A nanobody against a bacterial NifU C-terminal domain protein

Let us begin with the surface that the binder covered. It was mostly helical, with a little loop, and it mixed nonpolar side chains with charged ones, most of them acidic. It belonged to our target, a bacterial NIF system FeS cluster assembly NifU C-terminal domain-containing protein, and the binder was a nanobody of 113 residues.

The target sequence: MAIARRVEEALSDVRRALVADGYELAVQDLPGGTLRIQIEAGPQACAECLVPKEVMLEILRASLDGLFHVGTLELLYPGDVSQMNGGDHA

The starting nanobody: QVQLQESGGGLVQPGGSLRLSCAASGTTFSLKYMGWYRQAPGKERELVASILSGGNTIYAESVEGRFTISRDNVKNTLYLQMNSLKPEDTAMYYCRDFRSGSWGQGTQVTVSS

In silico complex, binder last:
């Protein structure tokens, strides 16, 4: 409960920036201490506004820096597939 | 192509202030996603402040409350106002345009008594 609220507060600025460019940010707290962040394009998404994935990871890590219980951060960009067993990509 | 040039670094006493500037030129996009990094000797480069779309800002915990990132879209310039400087803020400071991945050449900030 407290971790979920702190994560949402920490990500509020990132979420607002993404929403302004037509993207959505979903957060899933997965087993094993993995925090999955999924960025999805909405109907009016600005494709050229989305920064490279590695930069977004740096931004997210900075936003979550004060949350010492965030173990693994998994970021999914639009068009990404879950990297489960083999990473099969169509 | 984005070209970035930092300025405003220097030697300052603990508790002092500096304002860094990062002038962008070349093929210009909106300056919606930019940030300041720093690299101290023997350490990895770290992101200390970001400004995102809509003017939303994000700071590393070590600088929050002391540093302020801002931009001037007319002058294509990113700023970092650094107040209450501490010796651990000593580093080479770089600006970065997140969308192009371009880096500036850096400006040295040294905080020493």
């Amino acid at each position: 409960m407290a971790i979920a609220r702190r994560v949402e507060e920490a990500l509020s600025d990132v979420r607002r920036a993404l929403v302004a460019d037509g993207y959505e940010l979903a957060v899933q707290d997965l087993p094993g201490g993995t925090l999955r962040i999924q960025i999805e394009a909405g109907p009016q998404a600005c494709a050229e506004c989305l920064v490279p994935k590695e930069v977004m990871l740096e931004i997210l890590r900075a936003s979550l820096d004060g949350l010492f219980h965030v173990g693994t951060l998994e970021l999914l960009y639009p068009g990404d597939v879950s990297q489960m067993n083999g990473g099969d990509h169509a | 192509q984005v070209q970035l040039q930092e300025s405003g670094g220097g030697l300052v006493q603990p508790g002092g202030s500096l304002r860094l500037s990062c002038a962008a030129s070349g093929t210009t996009f909106s300056l919606k996603y930019m940030g300041w990094y720093r690299q101290a000797p023997g350490k990895e480069r770290e992101l200390v402040a970001s400004i995102l779309s809509g003017g939303n800002t994000i700071y590393a915990e070590s600088v929050e409350g002391r540093f302020t990132i801002s931009r001037d879209n007319v002058k294509n310039t990113l700023y970092l106002q650094m107040n209450s400087l501490k010796p651990e803020d000593t580093a080479m400071y770089y600006c970065r345009d997140f969308r192009s991945g371009s880096w500036g050449q850096g400006t040295q900030v040294t905080v020493s008594s």

Every structure and every effect on binding here was predicted by computer, and none was measured. I number residues sequentially along each chain, without an antibody numbering scheme.

At the outset, the binder's Tyr33, in the CDR1 loop, met target Asp21, Cys49 and Val51. CDR2 lay along the target helix that carried Val14 and Ala17, while CDR3 reached from target Glu48 to Ile59. The binder's framework joined in too, with Tyr37 and Leu47 against target Glu58. Each candidate made a change to the template, meaning the best design so far, which at first was the starting nanobody.

With Leu52→Ala in place, the binder was predicted to underperform the template. This CDR2 leucine had rested against target Val14, Ala17 and Ile59. Alanine was probably too short to span them, although the candidate gave no reliable pose in which to check that.

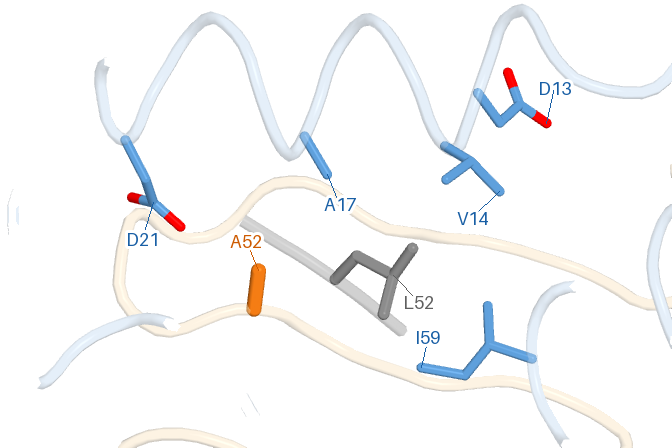
Binder Leu52→Ala, with the old side chain in gray, the new one in orange, and target residues including Val14, Ala17 and Ile59 in blue. These views use one predicted model apiece and draw its polar contacts as dashes; some don't hold up in repeat predictions, and the text doesn't count them.

Phe98→Trp was worth a look, because it severely impaired predicted binding. In CDR3, the phenylalanine had lain on a nonpolar patch of target Val51, Val55 and Ile59. With tryptophan, the binder could not be placed with confidence. Both side chains are aromatic, so I suspect the larger ring did not fit.

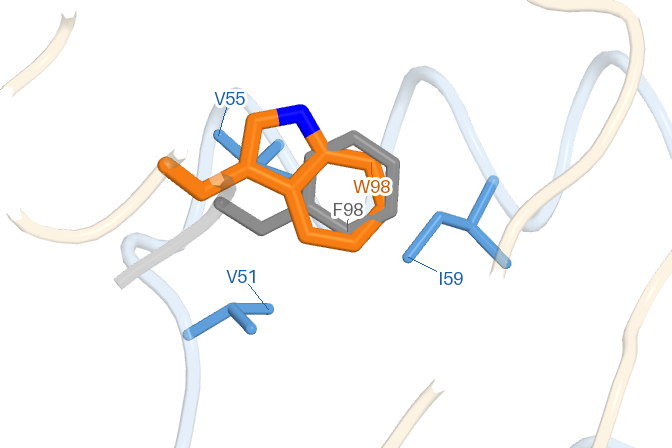
Binder Phe98→Trp beside target Val51, Val55 and Ile59.

When Tyr33→Phe was applied, computed binding stayed about flat, and the template was retained. The ring still touched target Cys49 and Val51, but without its hydroxyl it lost the hydrogen bond to Asp21. Elsewhere, binder Arg99 lost its bond to target Glu48 and its contact with Cys49, while binder Glu61 no longer sat near the like charge of target Asp65. These effects may have been small, or may have cancelled.

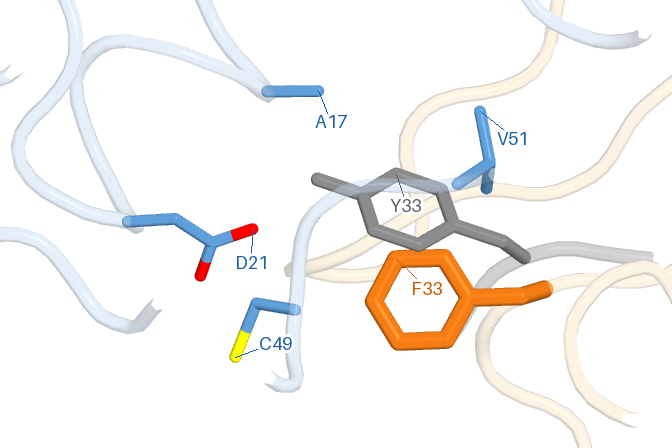
Binder Tyr33→Phe with target Ala17, Asp21, Cys49 and Val51.

Carrying Ser53→Asp, the modelled binder fell behind the template. The CDR2 serine had touched target Ala17 and hydrogen-bonded to Asp21, so the change plausibly set one negative charge against another. The pose shifted, leaving the aspartate just grazing target Glu58, and binder Asn56 lost its hydrogen bond to target Arg16.

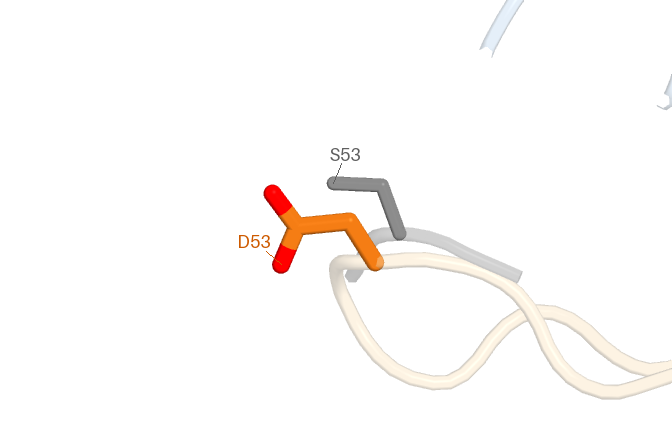
Binder Ser53→Asp, with the old binder laid onto the new pose.

Ser50→Pro deserved a look, because it weakened predicted binding. This CDR2 serine had only brushed target Ile59, and proline made fuller contact with it. However, binder Tyr33 and Asn56 lost their hydrogen bonds to target Asp21 and Arg16, and binder Leu52 came off Ile59. Proline constrains the backbone and lacks an amide hydrogen, so it may have displaced its neighbours.

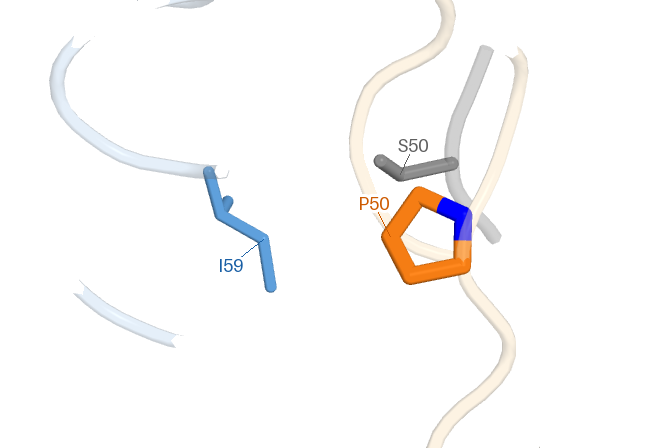
Binder Ser50→Pro next to target Ile59.

When Leu52→Ile was introduced, expected binding went down. Isoleucine kept the contact with target Ala17 but gave up Val14 and Ile59, and the bond from binder Asn56 to target Arg16 disappeared. Isoleucine is as large as leucine but branches nearer the backbone. Together with the alanine result, this suggested that the site needed leucine's reach and shape.

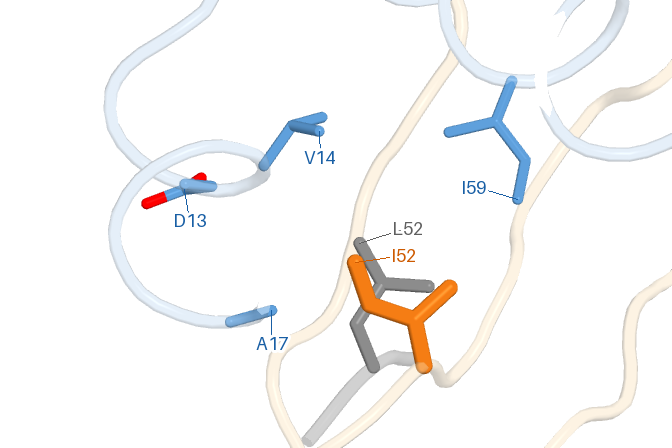
Binder Leu52→Ile among target Asp13, Val14, Ala17 and Ile59.

With Tyr33→Trp in place, the binder was predicted to outbind the template. Tryptophan kept a hydrogen bond to target Asp21, presumably through its ring NH, and stayed against Val51. It left Cys49 but spread onto Ala17, Leu18, Met56 and Ile59. That broader nonpolar contact probably outweighed the loss of packing between binder Leu47 and target Glu58. This candidate became the template.

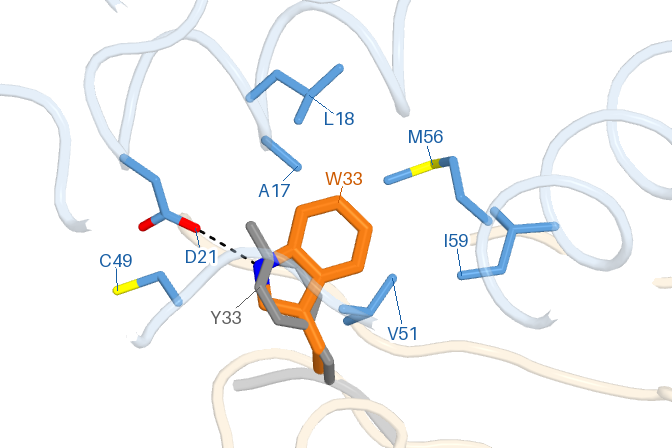
Binder Tyr33→Trp with target Ala17, Leu18, Asp21, Cys49, Val51, Met56 and Ile59.

Arg99→Gln merited attention, because it improved computed binding. In the new template, this CDR3 arginine only skimmed target Glu48, Cys49, Val51 and Pro52. Glutamine hydrogen-bonded to the backbone of Glu48 and settled against Cys49, recovering contacts that arginine had made in the starting design. The shorter, neutral side chain seemed to fit this edge better, and it was carried forward with Trp33.

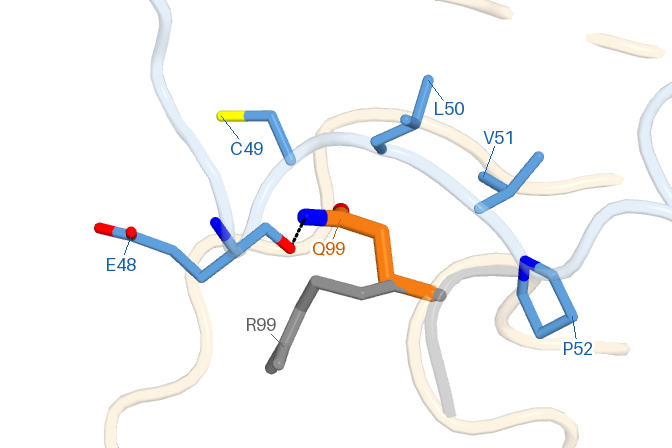
Binder Arg99→Gln along the target stretch from Glu48 to Pro52.

When Thr57→Glu was applied, predicted binding dropped sharply. The old and new side chains at this CDR2 position both made only glancing contact with target Asp13. Repulsion between the acids was possible, but the contacts did not explain so large a loss.

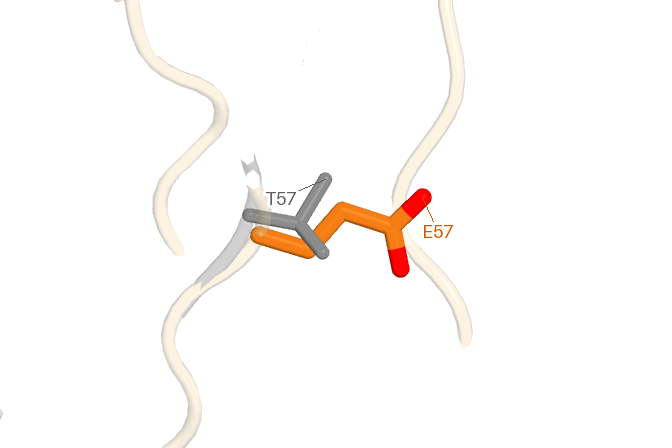
A close view of binder Thr57→Glu.

With Arg96→Tyr, the modelled binder fell far short of the template. This CDR3 arginine had formed a salt bridge with target Glu58. Tyrosine had no positive charge to offer and scarcely reached target Val55, so the missing bridge was the likely cause.

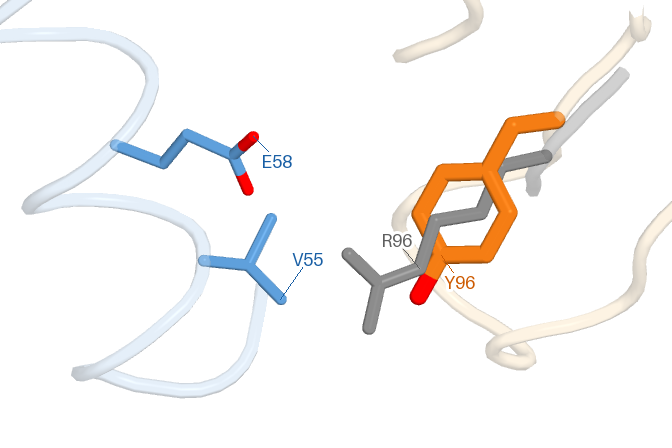
Binder Arg96→Tyr near target Val55 and Glu58.

Arg96→Glu was worth examining, because it greatly impaired predicted binding. Reversing the charge removed the same salt bridge, and the glutamate found no lasting partner on the target. Binder Arg45 paired with target Glu58 instead, but a bridge from that position was apparently no substitute.

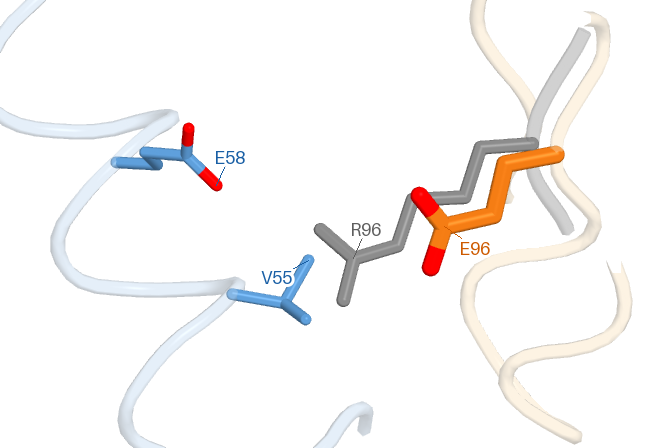
Binder Arg96→Glu with target Val55 and Glu58.

Once Trp33→Asp was made, computed binding fell steeply. The change removed the ring that had covered target Ala17, Leu18, Val51, Met56 and Ile59, and replaced a hydrogen-bond donor to Asp21 with another acid. Either could have hurt, but no trustworthy pose emerged to tell us more.

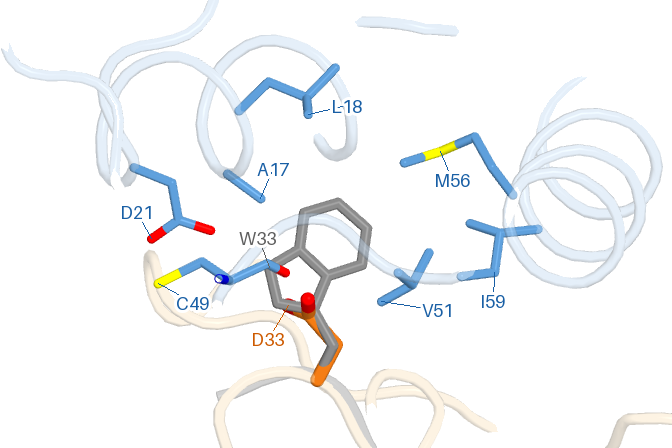
Binder Trp33→Asp laid onto the earlier design's pose, with target residues including Leu18, Asp21, Met56 and Ile59.

With Trp33→Val in place, the binder was expected to trail the template by a wide margin. It adopted a different pose, in which valine lay against target Glu58 and Ile59 and the bond to Asp21 was gone. Being nonpolar was seemingly not enough here, since valine could not cover the surface that tryptophan had.

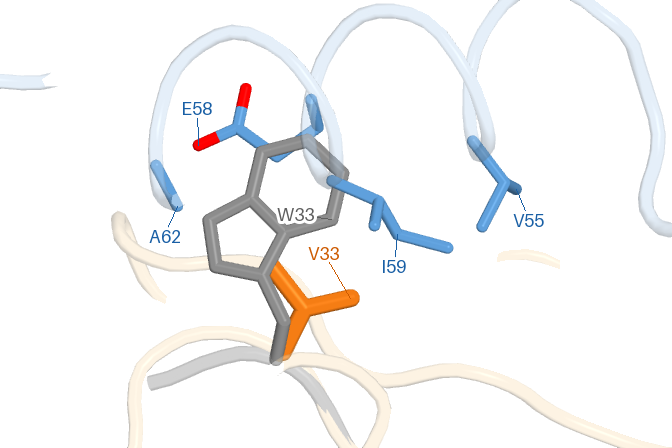
Binder Trp33→Val, with the old binder laid onto the new pose, beside target Val55, Glu58, Ile59 and Ala62.

Ile58→Val deserved a look, because it strengthened predicted binding. In the template, the binder's CDR2 isoleucine leaned only on target Ala62. Valine, though smaller by a carbon, met Ile59 and Ser63 as well. Trimming the side chain may have let this part of the binder sit closer to the helix. Val58 joined Trp33 and Gln99 in the template.

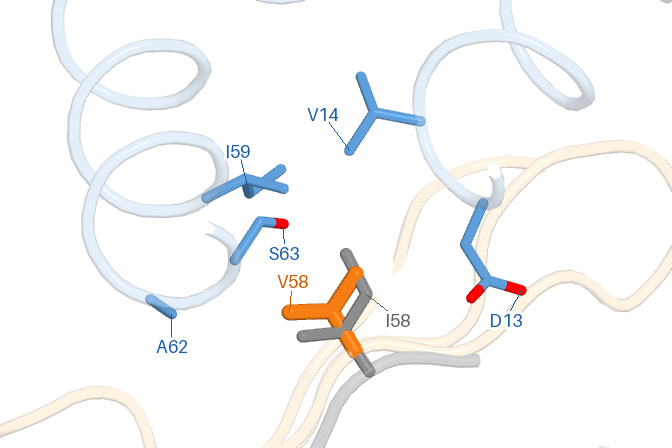
Binder Ile58→Val with target residues including Ile59, Ala62 and Ser63.

When Trp33→Tyr was applied, modelled binding went down a long way. The original tyrosine still hydrogen-bonded to target Asp21 and touched Val51, but lacked tryptophan's contacts with Ala17, Leu18, Met56 and Ile59. Notice that both residues made the hydrogen bond, which pointed to nonpolar coverage as tryptophan's advantage.

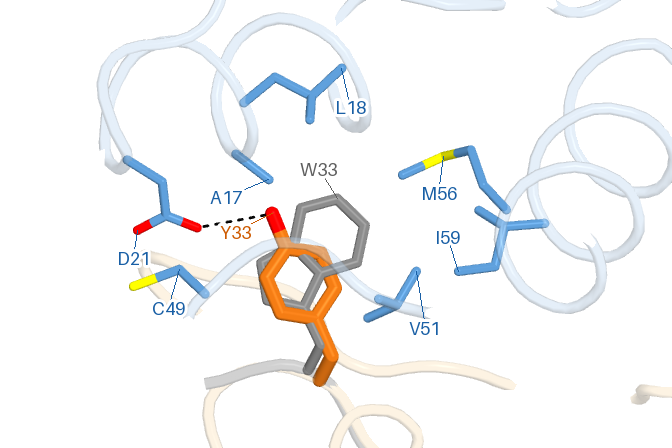
Binder Trp33→Tyr among target residues including Ala17, Leu18, Asp21, Val51 and Met56.

Bearing Phe98→Thr, the binder was predicted to underperform the template. Threonine held on to target Val55 but not Val51 or Ile59. Binder Leu47 and Leu52 also lost their respective contacts with target Glu58 and Ile59. A small, partly polar residue probably covered too little of this greasy patch.

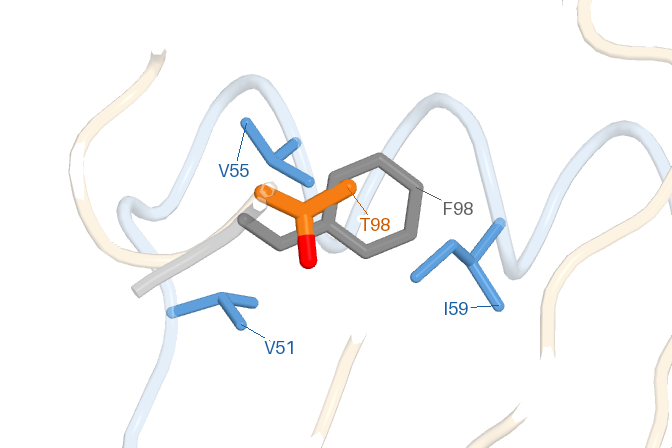
Binder Phe98→Thr facing target Val51, Val55 and Ile59.

Thr57→Asp merited attention, because it reduced computed binding. Like threonine, aspartate hardly met target Asp13. Binder Asn56 even gained packing against target Arg16, and binder Glu61 a backbone hydrogen bond with target Asp65, so the contacts did not account for the decline. Both acids fared poorly here, which hinted that negative charge was unwelcome.

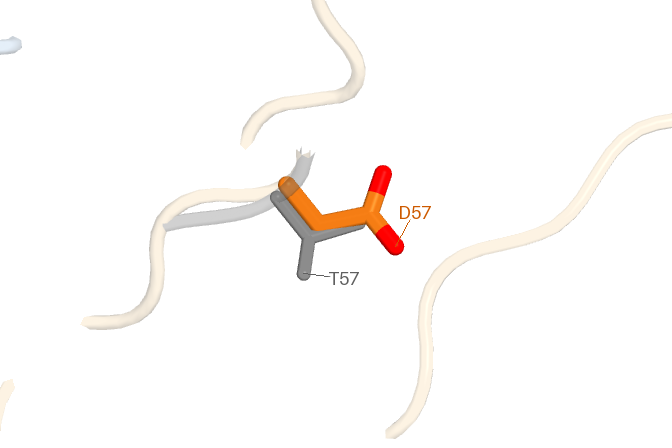
A close view of binder Thr57→Asp.

When Phe98→Gly was introduced, predicted binding fell heavily. Glycine left no side chain to cover target Val51, Val55 and Ile59, and it may also have made CDR3 floppier. The pose was too uncertain to separate those explanations.

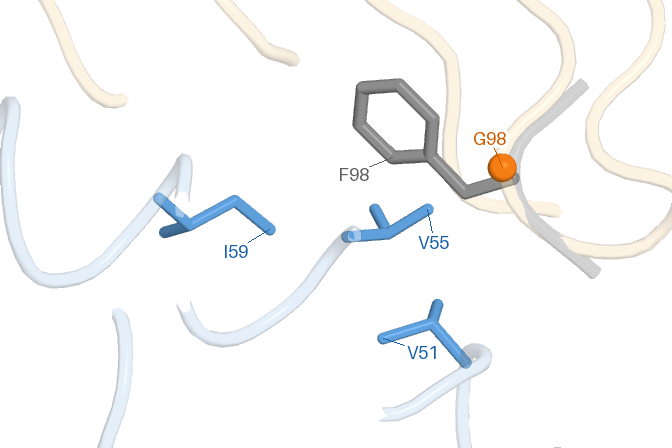
Binder Phe98→Gly with target Val51, Val55 and Ile59.

That brings us to the best design, which carried Tyr33→Trp + Ile58→Val + Arg99→Gln. It was predicted to bind far better than the starting nanobody, and its interface was modelled with confidence.

The final sequence: QVQLQESGGGLVQPGGSLRLSCAASGTTFSLKWMGWYRQAPGKERELVASILSGGNTVYAESVEGRFTISRDNVKNTLYLQMNSLKPEDTAMYYCRDFQSGSWGQGTQVTVSS

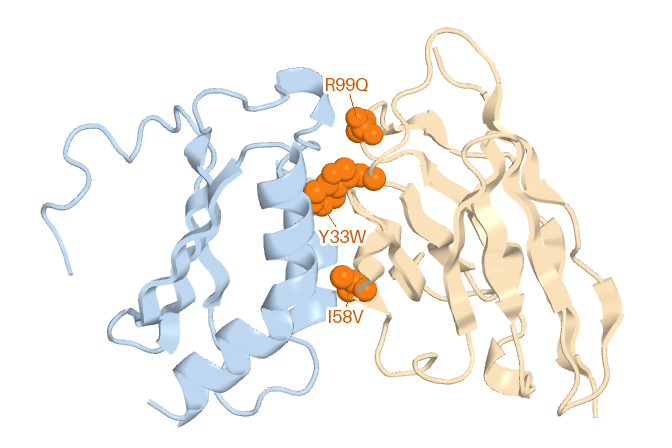
The whole final complex, with the target in pale blue, the binder in pale orange, and the side chains from Tyr33→Trp + Ile58→Val + Arg99→Gln as orange spheres.

So what did this target want from a binder? The predictions favored closely fitted nonpolar side chains around target Ile59. On the binder, that meant tryptophan at 33, for broad coverage along with a bond to target Asp21, then leucine at 52, a compact valine at 58, and phenylalanine at 98, where both larger and smaller replacements lost ground.

Around that core, they favored binder Arg96 as the charged partner of target Glu58, a small neutral serine at binder position 53 beside target Asp21, and glutamine at binder position 99 to meet the backbone of target Glu48. In the final model, binder Lys32 also formed a salt bridge with target Asp21, and binder Tyr37, Leu47 and Asn56 made supporting contacts, though no candidate tested them.

The predictions argued against acids at binder positions 33, 53, 57 and 96, against proline at 50, and against shrinking Trp33 or giving up Arg96. Above all, they favored matching each side chain to its own site, since more bulk helped at 33 and less helped at 58.